What makes a minibinder better against acyloxyacyl hydrolase? A mutation-by-mutation walkthrough

The target is acyloxyacyl hydrolase from a Rhodospirillaceae bacterium (the chain may be one domain of it).

Target sequence: MNANRVAVWLFFGVLTFGIAPGKAAAQGDSDLLTLSAGIFDFGREEFRAGEFRLEYRMGDPILWFVKPMAGMMTTTEGSFYGYGGFGIDLYFGRAKSIVITPSFNVGYYAYGDGKDLGNEVEFRSGIEAAYRFKNHSRVGFAIQHMSNAGLGVKNPGEESMVFTYSHPVNFFGN

Starting minibinder: IEFDLDDEDEERALTLALQLMAAMANGDRESAEELVDELAEVAAGGDGDGAGEDAEQLRTALLMVLDPWF

In silico complex, binder last:
Amino acid sequence: MNANRVAVWLFFGVLTFGIAPGKAAAQGDSDLLTLSAGIFDFGREEFRAGEFRLEYRMGDPILWFVKPMAGMMTTTEGSFYGYGGFGIDLYFGRAKSIVITPSFNVGYYAYGDGKDLGNEVEFRSGIEAAYRFKNHSRVGFAIQHMSNAGLGVKNPGEESMVFTYSHPVNFFGN
Amino acid sequence: IEFDLDDEDEERALTLALQLMAAMANGDRESAEELVDELAEVAAGGDGDGAGEDAEQLRTALLMVLDPWF
């Protein structure tokens, strides 16, 4: 009981300190480190699993609206998805407190003991609605769909629901 | 892309974005595509130099988002 509890508290303490120095967020669009948790394939019981994501979102757009992103996802059944793509942040209000973010990603999916999606190359589309705080962090909710777009013999797909937390970071100085 | 909710057109953009999310959640492709068209027009501003190209770029990117969804 002792060592494992200490490790958990130290882990949270390190995460807290690691997040706190993200001061660059005060001056505009921030890069974000996003953690997500929710339900993989929520509409069906056979392969429904817990889903977790770690994702990096660039704050500076290309083509005036395209914000690059990359990340990884795993499930409680051992599925893995490594991906890259973009999001489109739609900010609302003078304080930019409401952000709706459609996203598109492509990547590599390994189903482990989970749902076979019919191909390793998988596309993921989604949309997130989030509240954005003055320090530029966000809390939100997203729905997402994975599809191989017919590259496989079958394309069963999956839908996910996740809660998201995004924290501003400054790894690239701008 | 930033919308100031003081402007009626920009307040409509929030409604369109929320309706887009709802149309995606409901599997309503036709509504989602119409909402993408409207949202792209509002976001690009509609009447500046290059606004037609900006709207088309945004529409294309949003349709890329929708394509795997449906």

Nothing here was measured in a lab: the structures are models, and each effect was called from how a structure prediction model scored the interface.

The first mutant carried L to I at position 18, tested on the starting design, which is the incumbent until something beats it. This residue is on the binder's helix 1, where the leucine only grazed the target's I100. Basically, the swap was predicted to push binding nowhere. The isoleucine grazed I100 in the same way. The two side chains are equally greasy and about the same size, so a tie at the edge of the contact area is unsurprising.

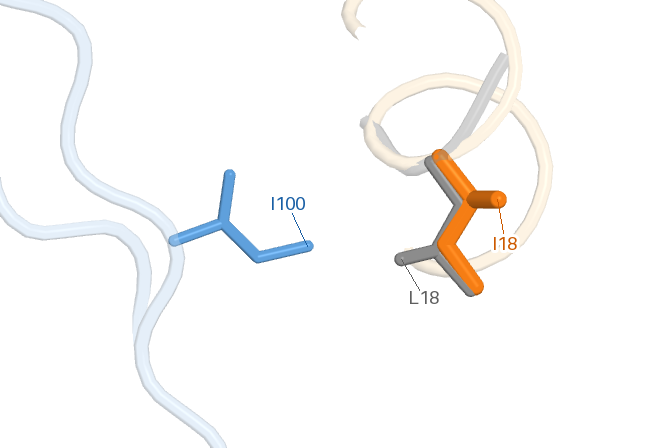
Close-up of L to I at position 18, with the old side chain in gray, the new one in orange and the target's I100 in blue. Throughout, dashed lines are the polar contacts of just the one model drawn; the text goes by what most predictions agree on, which may be fewer bonds.

The next mutant paired L to K at position 5 with A to M at position 17. L5, in the loop after the binder's first strand, packed on the target's F92 and G93; A17, on helix 1, sat against F92 and I100. Grafting the pair onto the incumbent was predicted to loosen its grip on the target. K5 had no steady contact, while M17 reached I100, I127, E128 and A129. The binder also shifted: its E10 picked up F92, G93 and I98, but its I1 lost W64, F65 and the backbone pairing with D89. A charged lysine is a poor substitute for leucine beside a phenylalanine, which may be part of it, but the pair can't be split.

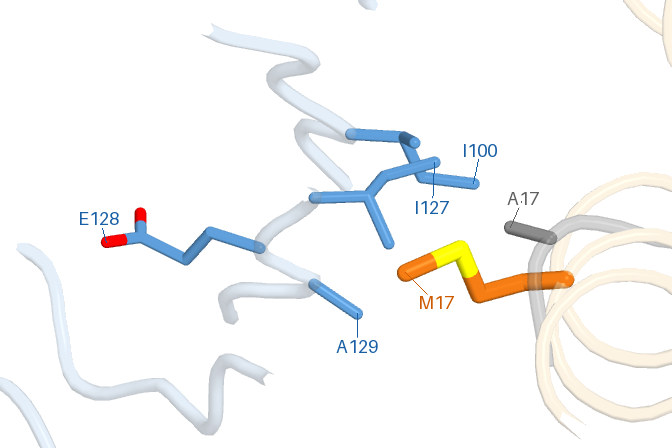
Close-up of A to M at position 17, with the old binder laid onto the new pose and the target's I100, I127, E128 and A129 drawn.

Then came D to V at position 4 together with L to P at position 39. D4, in the same loop, made only slight contact with the target's R94, and L39, on helix 2, did much the same with L90. Flag on this pair: possible affinity loss, by prediction. V4 now packed on R94, but P39 had no steady contact. The pose moved again, with the binder's E10 and A13 gaining F92 while I1 lost W64, L5 lost G93 and L14 lost F92. Valine gives up the negative charge that suits an arginine, a likely cost, though the proline could equally be to blame.

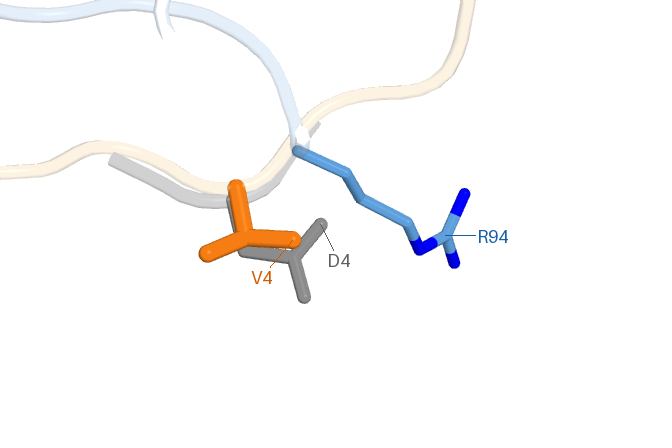
Close-up of D to V at position 4, with the target's R94 drawn.

The next mutant had E to Y at position 2 and D to N at position 54. E2, on the first strand, packed on the target's Y91 and K96 and formed a salt bridge with K96. D54, on helix 3, packed on W64. Basically, this double was predicted to leave binding where it was. Y2 lay against G93, R94 and K96, and N54 kept W64 while adding a hydrogen bond to it. The binder's A61 lost F86. An aromatic ring can pack well on the long side chains of lysine and arginine, which may make up for the missing salt bridge.

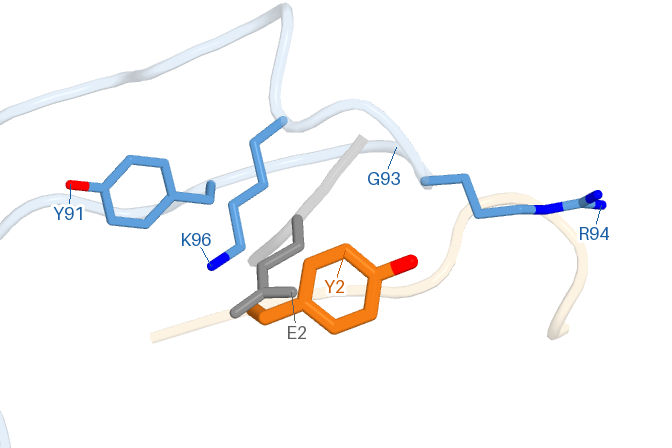
Close-up of E to Y at position 2, with the target's Y91, G93, R94 and K96 drawn.

Position 17 came up again, this time as A to R, alongside D to P at position 54. As before, A17 packed on the target's F92 and I100, and D54 on W64. Grafting these two onto the incumbent was predicted to loosen its grip drastically. The model could no longer place the binder with any confidence, so there are no new contacts to read. A bulky, charged arginine facing F92 and I100 is one suspect and a proline inside helix 3 is another; this mutant can't tell them apart.

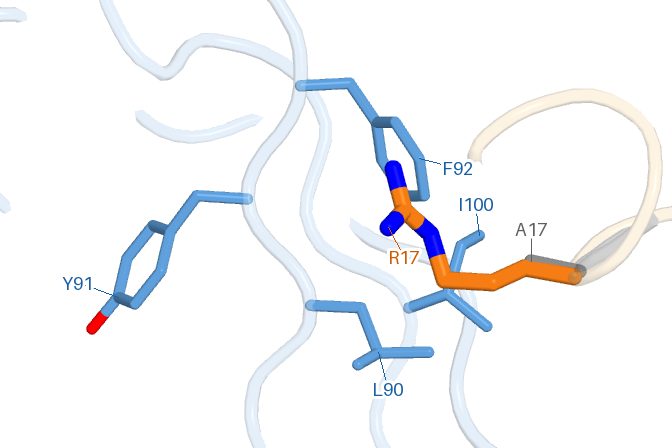
Close-up of A to R at position 17, with the mutant laid onto the earlier design's pose and the target's L90, Y91, F92 and I100 drawn.

D to N at position 54 was also tried alone, again replacing an aspartate that packed on the target's W64. Flag on this one: possible no-op for affinity, as far as the model can tell. N54 stayed packed on W64 and gained a hydrogen bond to it. Asparagine is nearly the same size and still polar, so the spot probably notices little. That also suggests the earlier E2 mutation was not hiding a large effect.

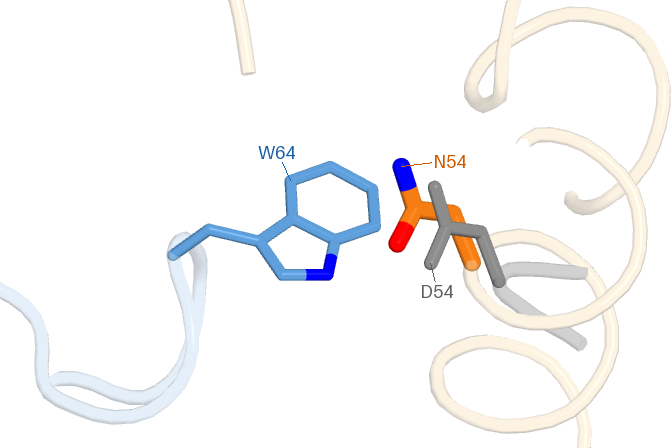
Close-up of D to N at position 54, with the target's W64 drawn.

Next was L to Y at position 5, where the leucine packed on the target's F92 and G93. Basically, the computed effect on binding was nil. Y5 had no steady contact at all, so the leucine's contacts were apparently dispensable. That is useful for reading the earlier K5 mutant: losing those contacts doesn't by itself account for its drop, which leaves the lysine's charge or the methionine at position 17.

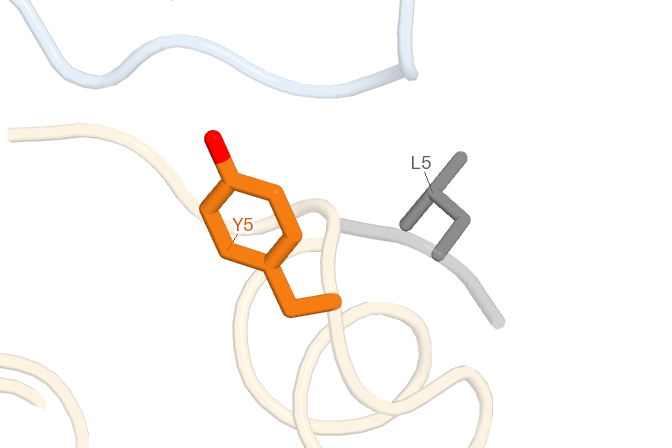
Close-up of L to Y at position 5, with the old binder laid onto the new pose and no target residue near enough to be drawn.

The following mutant made a single change, L to Q at position 62. This leucine sits on helix 3 and packed on the target's I88 and P102. Grafting the glutamine onto the incumbent was predicted to loosen its grip severely, and the model lost any firm idea of where the binder sits. The likely reason is polarity: glutamine's amide has little to gain between an isoleucine and a proline.

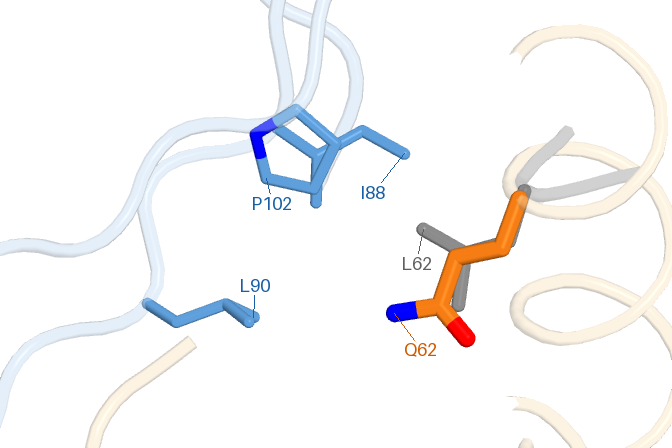
Close-up of L to Q at position 62, with the target's I88, L90 and P102 drawn.

P to L at position 68 came next, near the end of helix 3. The proline packed on the target's F104 and F123, and its backbone hydrogen-bonded to H145. Flag on this mutation: possible affinity loss, again only predicted. L68 kept both phenylalanines and added S125, but the backbone bond to H145 was gone. Elsewhere on the helix, the binder's L58 and L62 both let go of I88, and A61 let go of F86. The lost greasy packing on I88 is a plausible cost.

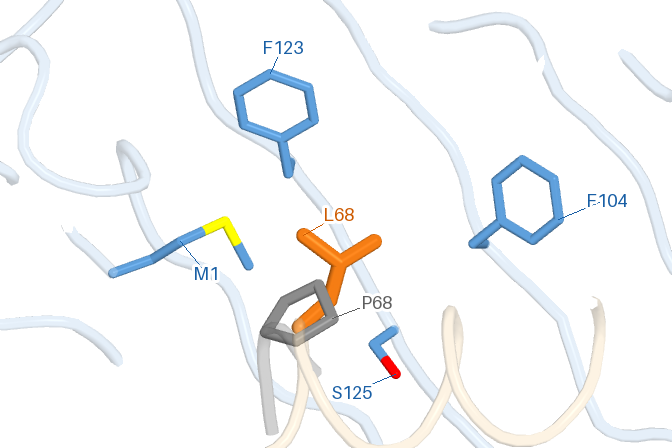
Close-up of P to L at position 68, with the old binder laid onto the new pose and the target's M1, F104, F123 and S125 drawn.

Still on helix 3, another mutant had M to I at position 64, where the methionine packed on the target's F86 and F104. Basically, the model expected binding to go nowhere. I64 touched the same two phenylalanines. The binder's V65 gained F86 just as A61 lost it. Both side chains are greasy, and that seems to be enough here.

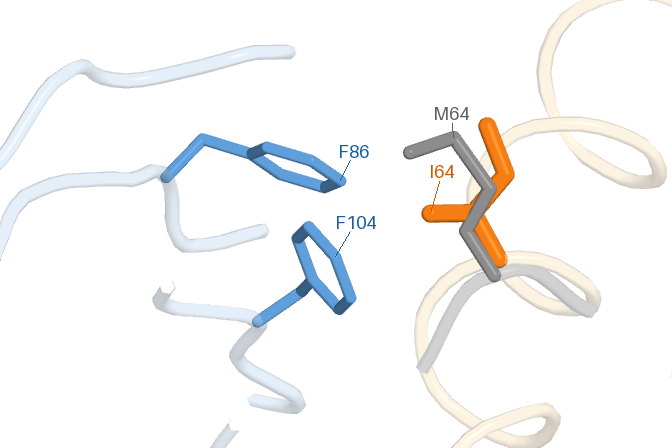
Close-up of M to I at position 64, with the target's F86 and F104 drawn.

Then M to L at position 21 was combined with P to F at position 68. M21, on helix 1, packed on the target's I127, A129 and I143; P68 had the F104, F123 and H145 contacts already described. Grafting both onto the incumbent was predicted to leave its grip unchanged. L21 kept only I127. F68 held F104 and F123 and spread onto the target's M1, V6 and W9, but without the backbone bond to H145. The binder's A61 lost F86 and V65 lost S103. The large aromatic ring's extra packing may have offset the losses, though the pair hides each mutation's own effect.

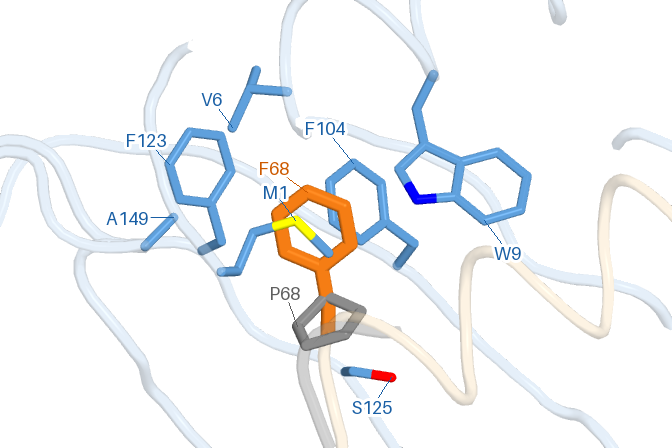
Close-up of P to F at position 68, with the old binder laid onto the new pose and the target's M1, V6, W9, F104, F123, S125 and A149 drawn.

L to K at position 58 followed, replacing a helix 3 leucine that packed on the target's F65 and I88. Flag on this mutation: possible affinity loss in the model. K58 still touched F65 but not I88. There were small trades elsewhere: the binder's I1 gained I88 but lost W64, D4 gained R94, A13 gained F92, L5 lost G93 and M21 lost I143. A positive charge in a greasy patch is the simplest explanation.

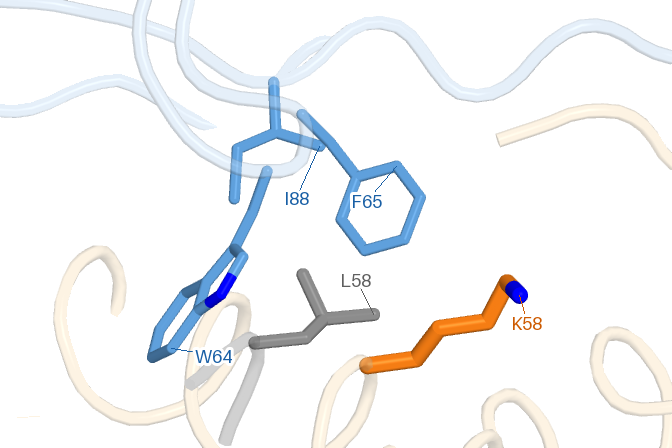
Close-up of L to K at position 58, with the target's W64, F65 and I88 drawn.

The next mutant had I to M at position 1, the start of the binder's first strand. The isoleucine packed on the target's W64, F65 and L90, with backbone hydrogen bonds pairing it to D89 and Y91. Basically, this swap was predicted to push binding strongly upward. M1 gave up W64 but kept F65, L90 and the backbone pairing. The pose shifted so that the binder's E10 met F92, G93 and I98, while L5 lost G93, and L14 and A17 lost F92. The contacts don't really explain so large a gain, since similar E10 contacts also appeared in mutants that got worse. M1 was carried forward, and this became the new incumbent.

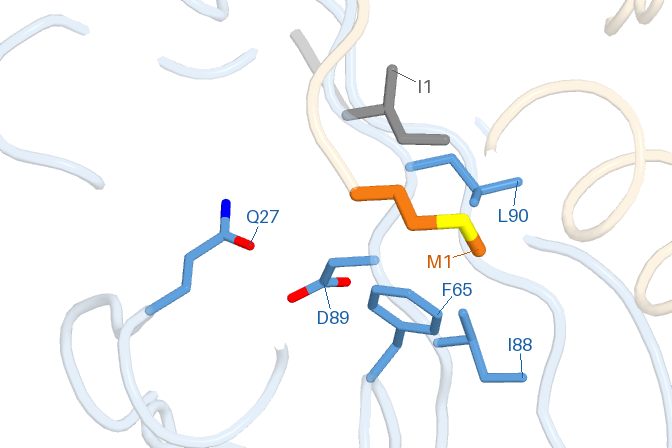
Close-up of I to M at position 1, with the old binder laid onto the new pose and the target's Q27, F65, I88, D89 and L90 drawn.

On that background, F to Q at position 3 was paired with A to D at position 17. F3, on the first strand, packed on the target's L90 and F92 and shared backbone hydrogen bonds with Y91 and G93; A17 now packed on I100 alone. Grafting the two onto the incumbent was predicted to loosen its grip badly. Q3 had no steady contact, while D17 still touched I100. The pose slid, costing the binder's M1 its contacts with F65, L90 and D89, while V42 and A43 moved onto F92. Swapping an aromatic ring for a polar amide probably hurt, but the buried charge at position 17 may have too.

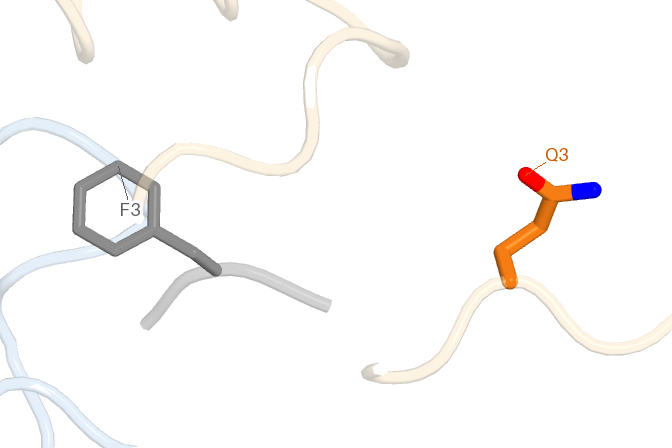
Close-up of F to Q at position 3, with the old binder laid onto the new pose and no target residue near enough to be drawn.

Position 62 returned as L to F. In this incumbent, L62 packed on the target's P102 and I127. Flag on this mutation: possible affinity loss, on the model's evidence. F62 actually touched more, adding L90 and I100. But the pose shifted, and the binder's M1 lost F65, L90 and its backbone bond to D89, with M1 and F3 ending up against F133 instead. My guess is that the ring is simply too big for the spot and displaces the first strand.

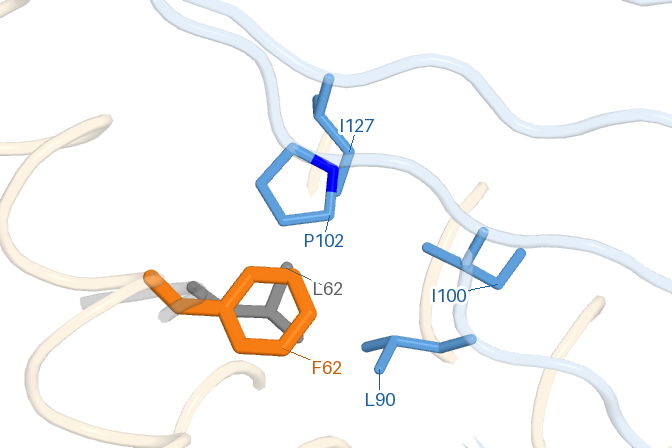
Close-up of L to F at position 62, with the target's L90, I100, P102 and I127 drawn.

Next, Q to H at position 57 went in with P to A at position 68, both on helix 3. Q57 packed on the target's F65, and P68 by now had only faint contact with S125 and H145. Basically, the pair was predicted to push binding upward, a clear gain. H57 stayed on F65, and A68 made a backbone hydrogen bond to H145. Alanine's small size may let that end of the helix sit well, but the histidine could have contributed just as much. Both mutations were kept, so the incumbent now had M1, H57 and A68.

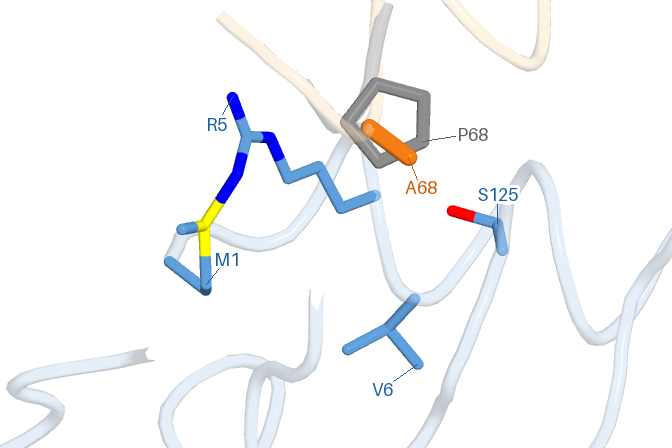
Close-up of P to A at position 68, with the target's M1, R5, V6 and S125 drawn.

F to K at position 3 was then tried with L to F at position 14. F3 had the same L90, F92, Y91 and G93 contacts as before, and L14, on helix 1, packed on the target's I98. Grafting them onto the incumbent was predicted to loosen its grip on the target. K3 had no steady contact, while F14 kept I98 and added A129 and A130. The binder's M1 again lost F65, L90 and D89, although D6 formed a new salt bridge with R94 and V42 packed on F92. As with glutamine, a non-aromatic, polar side chain seems a poor replacement for F3, with the caveat that position 14 changed too.

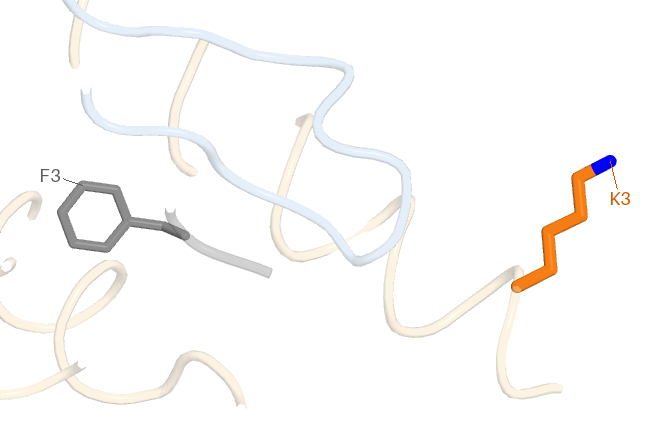
Close-up of F to K at position 3, with the old binder laid onto the new pose and no target residue near enough to be drawn.

Then L to V at position 18, where the leucine just grazed the target's A129. Flag on this mutation: possible no-op for affinity, per the prediction. V18 had no steady contact, and the binder's M21 lost A129. A slightly smaller greasy side chain at the margin seems to matter little, in line with the isoleucine tried there first.

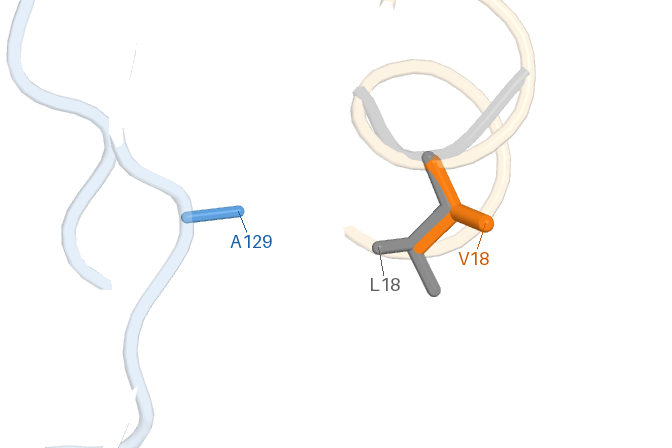
Close-up of L to V at position 18, with the target's A129 drawn.

The overall best is therefore the incumbent with I to M at position 1, Q to H at position 57 and P to A at position 68, predicted to be far better than the start.

Final design: MEFDLDDEDEERALTLALQLMAAMANGDRESAEELVDELAEVAAGGDGDGAGEDAEHLRTALLMVLDAWF

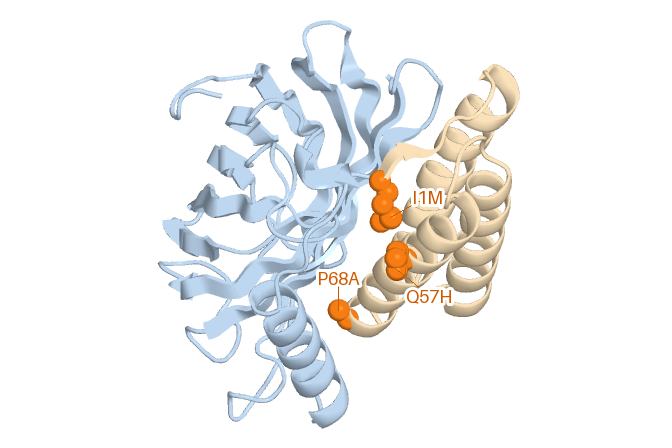
The whole final complex, with the target in pale blue, the binder in pale orange and the side chains that differ from the start shown as orange spheres.

So what does this target want from a binder, going by the predictions? They favor a first strand that pairs with the target's 89 to 93 stretch, with methionine at position 1 and phenylalanine at position 3. Both polar replacements at position 3 came out worse, though always alongside a second mutation. On helix 3, they favor leucine at position 62, where glutamine and phenylalanine each failed alone, and a greasy residue rather than lysine at position 58. At position 68, small looks best: alanine came with a gain, though paired with H57, while leucine alone did worse and phenylalanine broke even in a pair. Keep alanine at position 17, since methionine, arginine and aspartate all sat in losing pairs, but none was tested alone. Acids near the target's R94 make sense, and the final model has salt bridges to it from the binder's D4 and D47. W69 packs on F42, I143, Q144, H145 and E159 in that model, but it was never mutated, so its importance is only inferred. Positions 18, 54 and 64 tolerated close relatives, and position 5 took a tyrosine, so they look like places to adjust other properties. Above all, avoid putting charged or polar side chains against the greasy surface, and don't assume that more contacts mean better predicted binding: F62 gained contacts and still lost ground.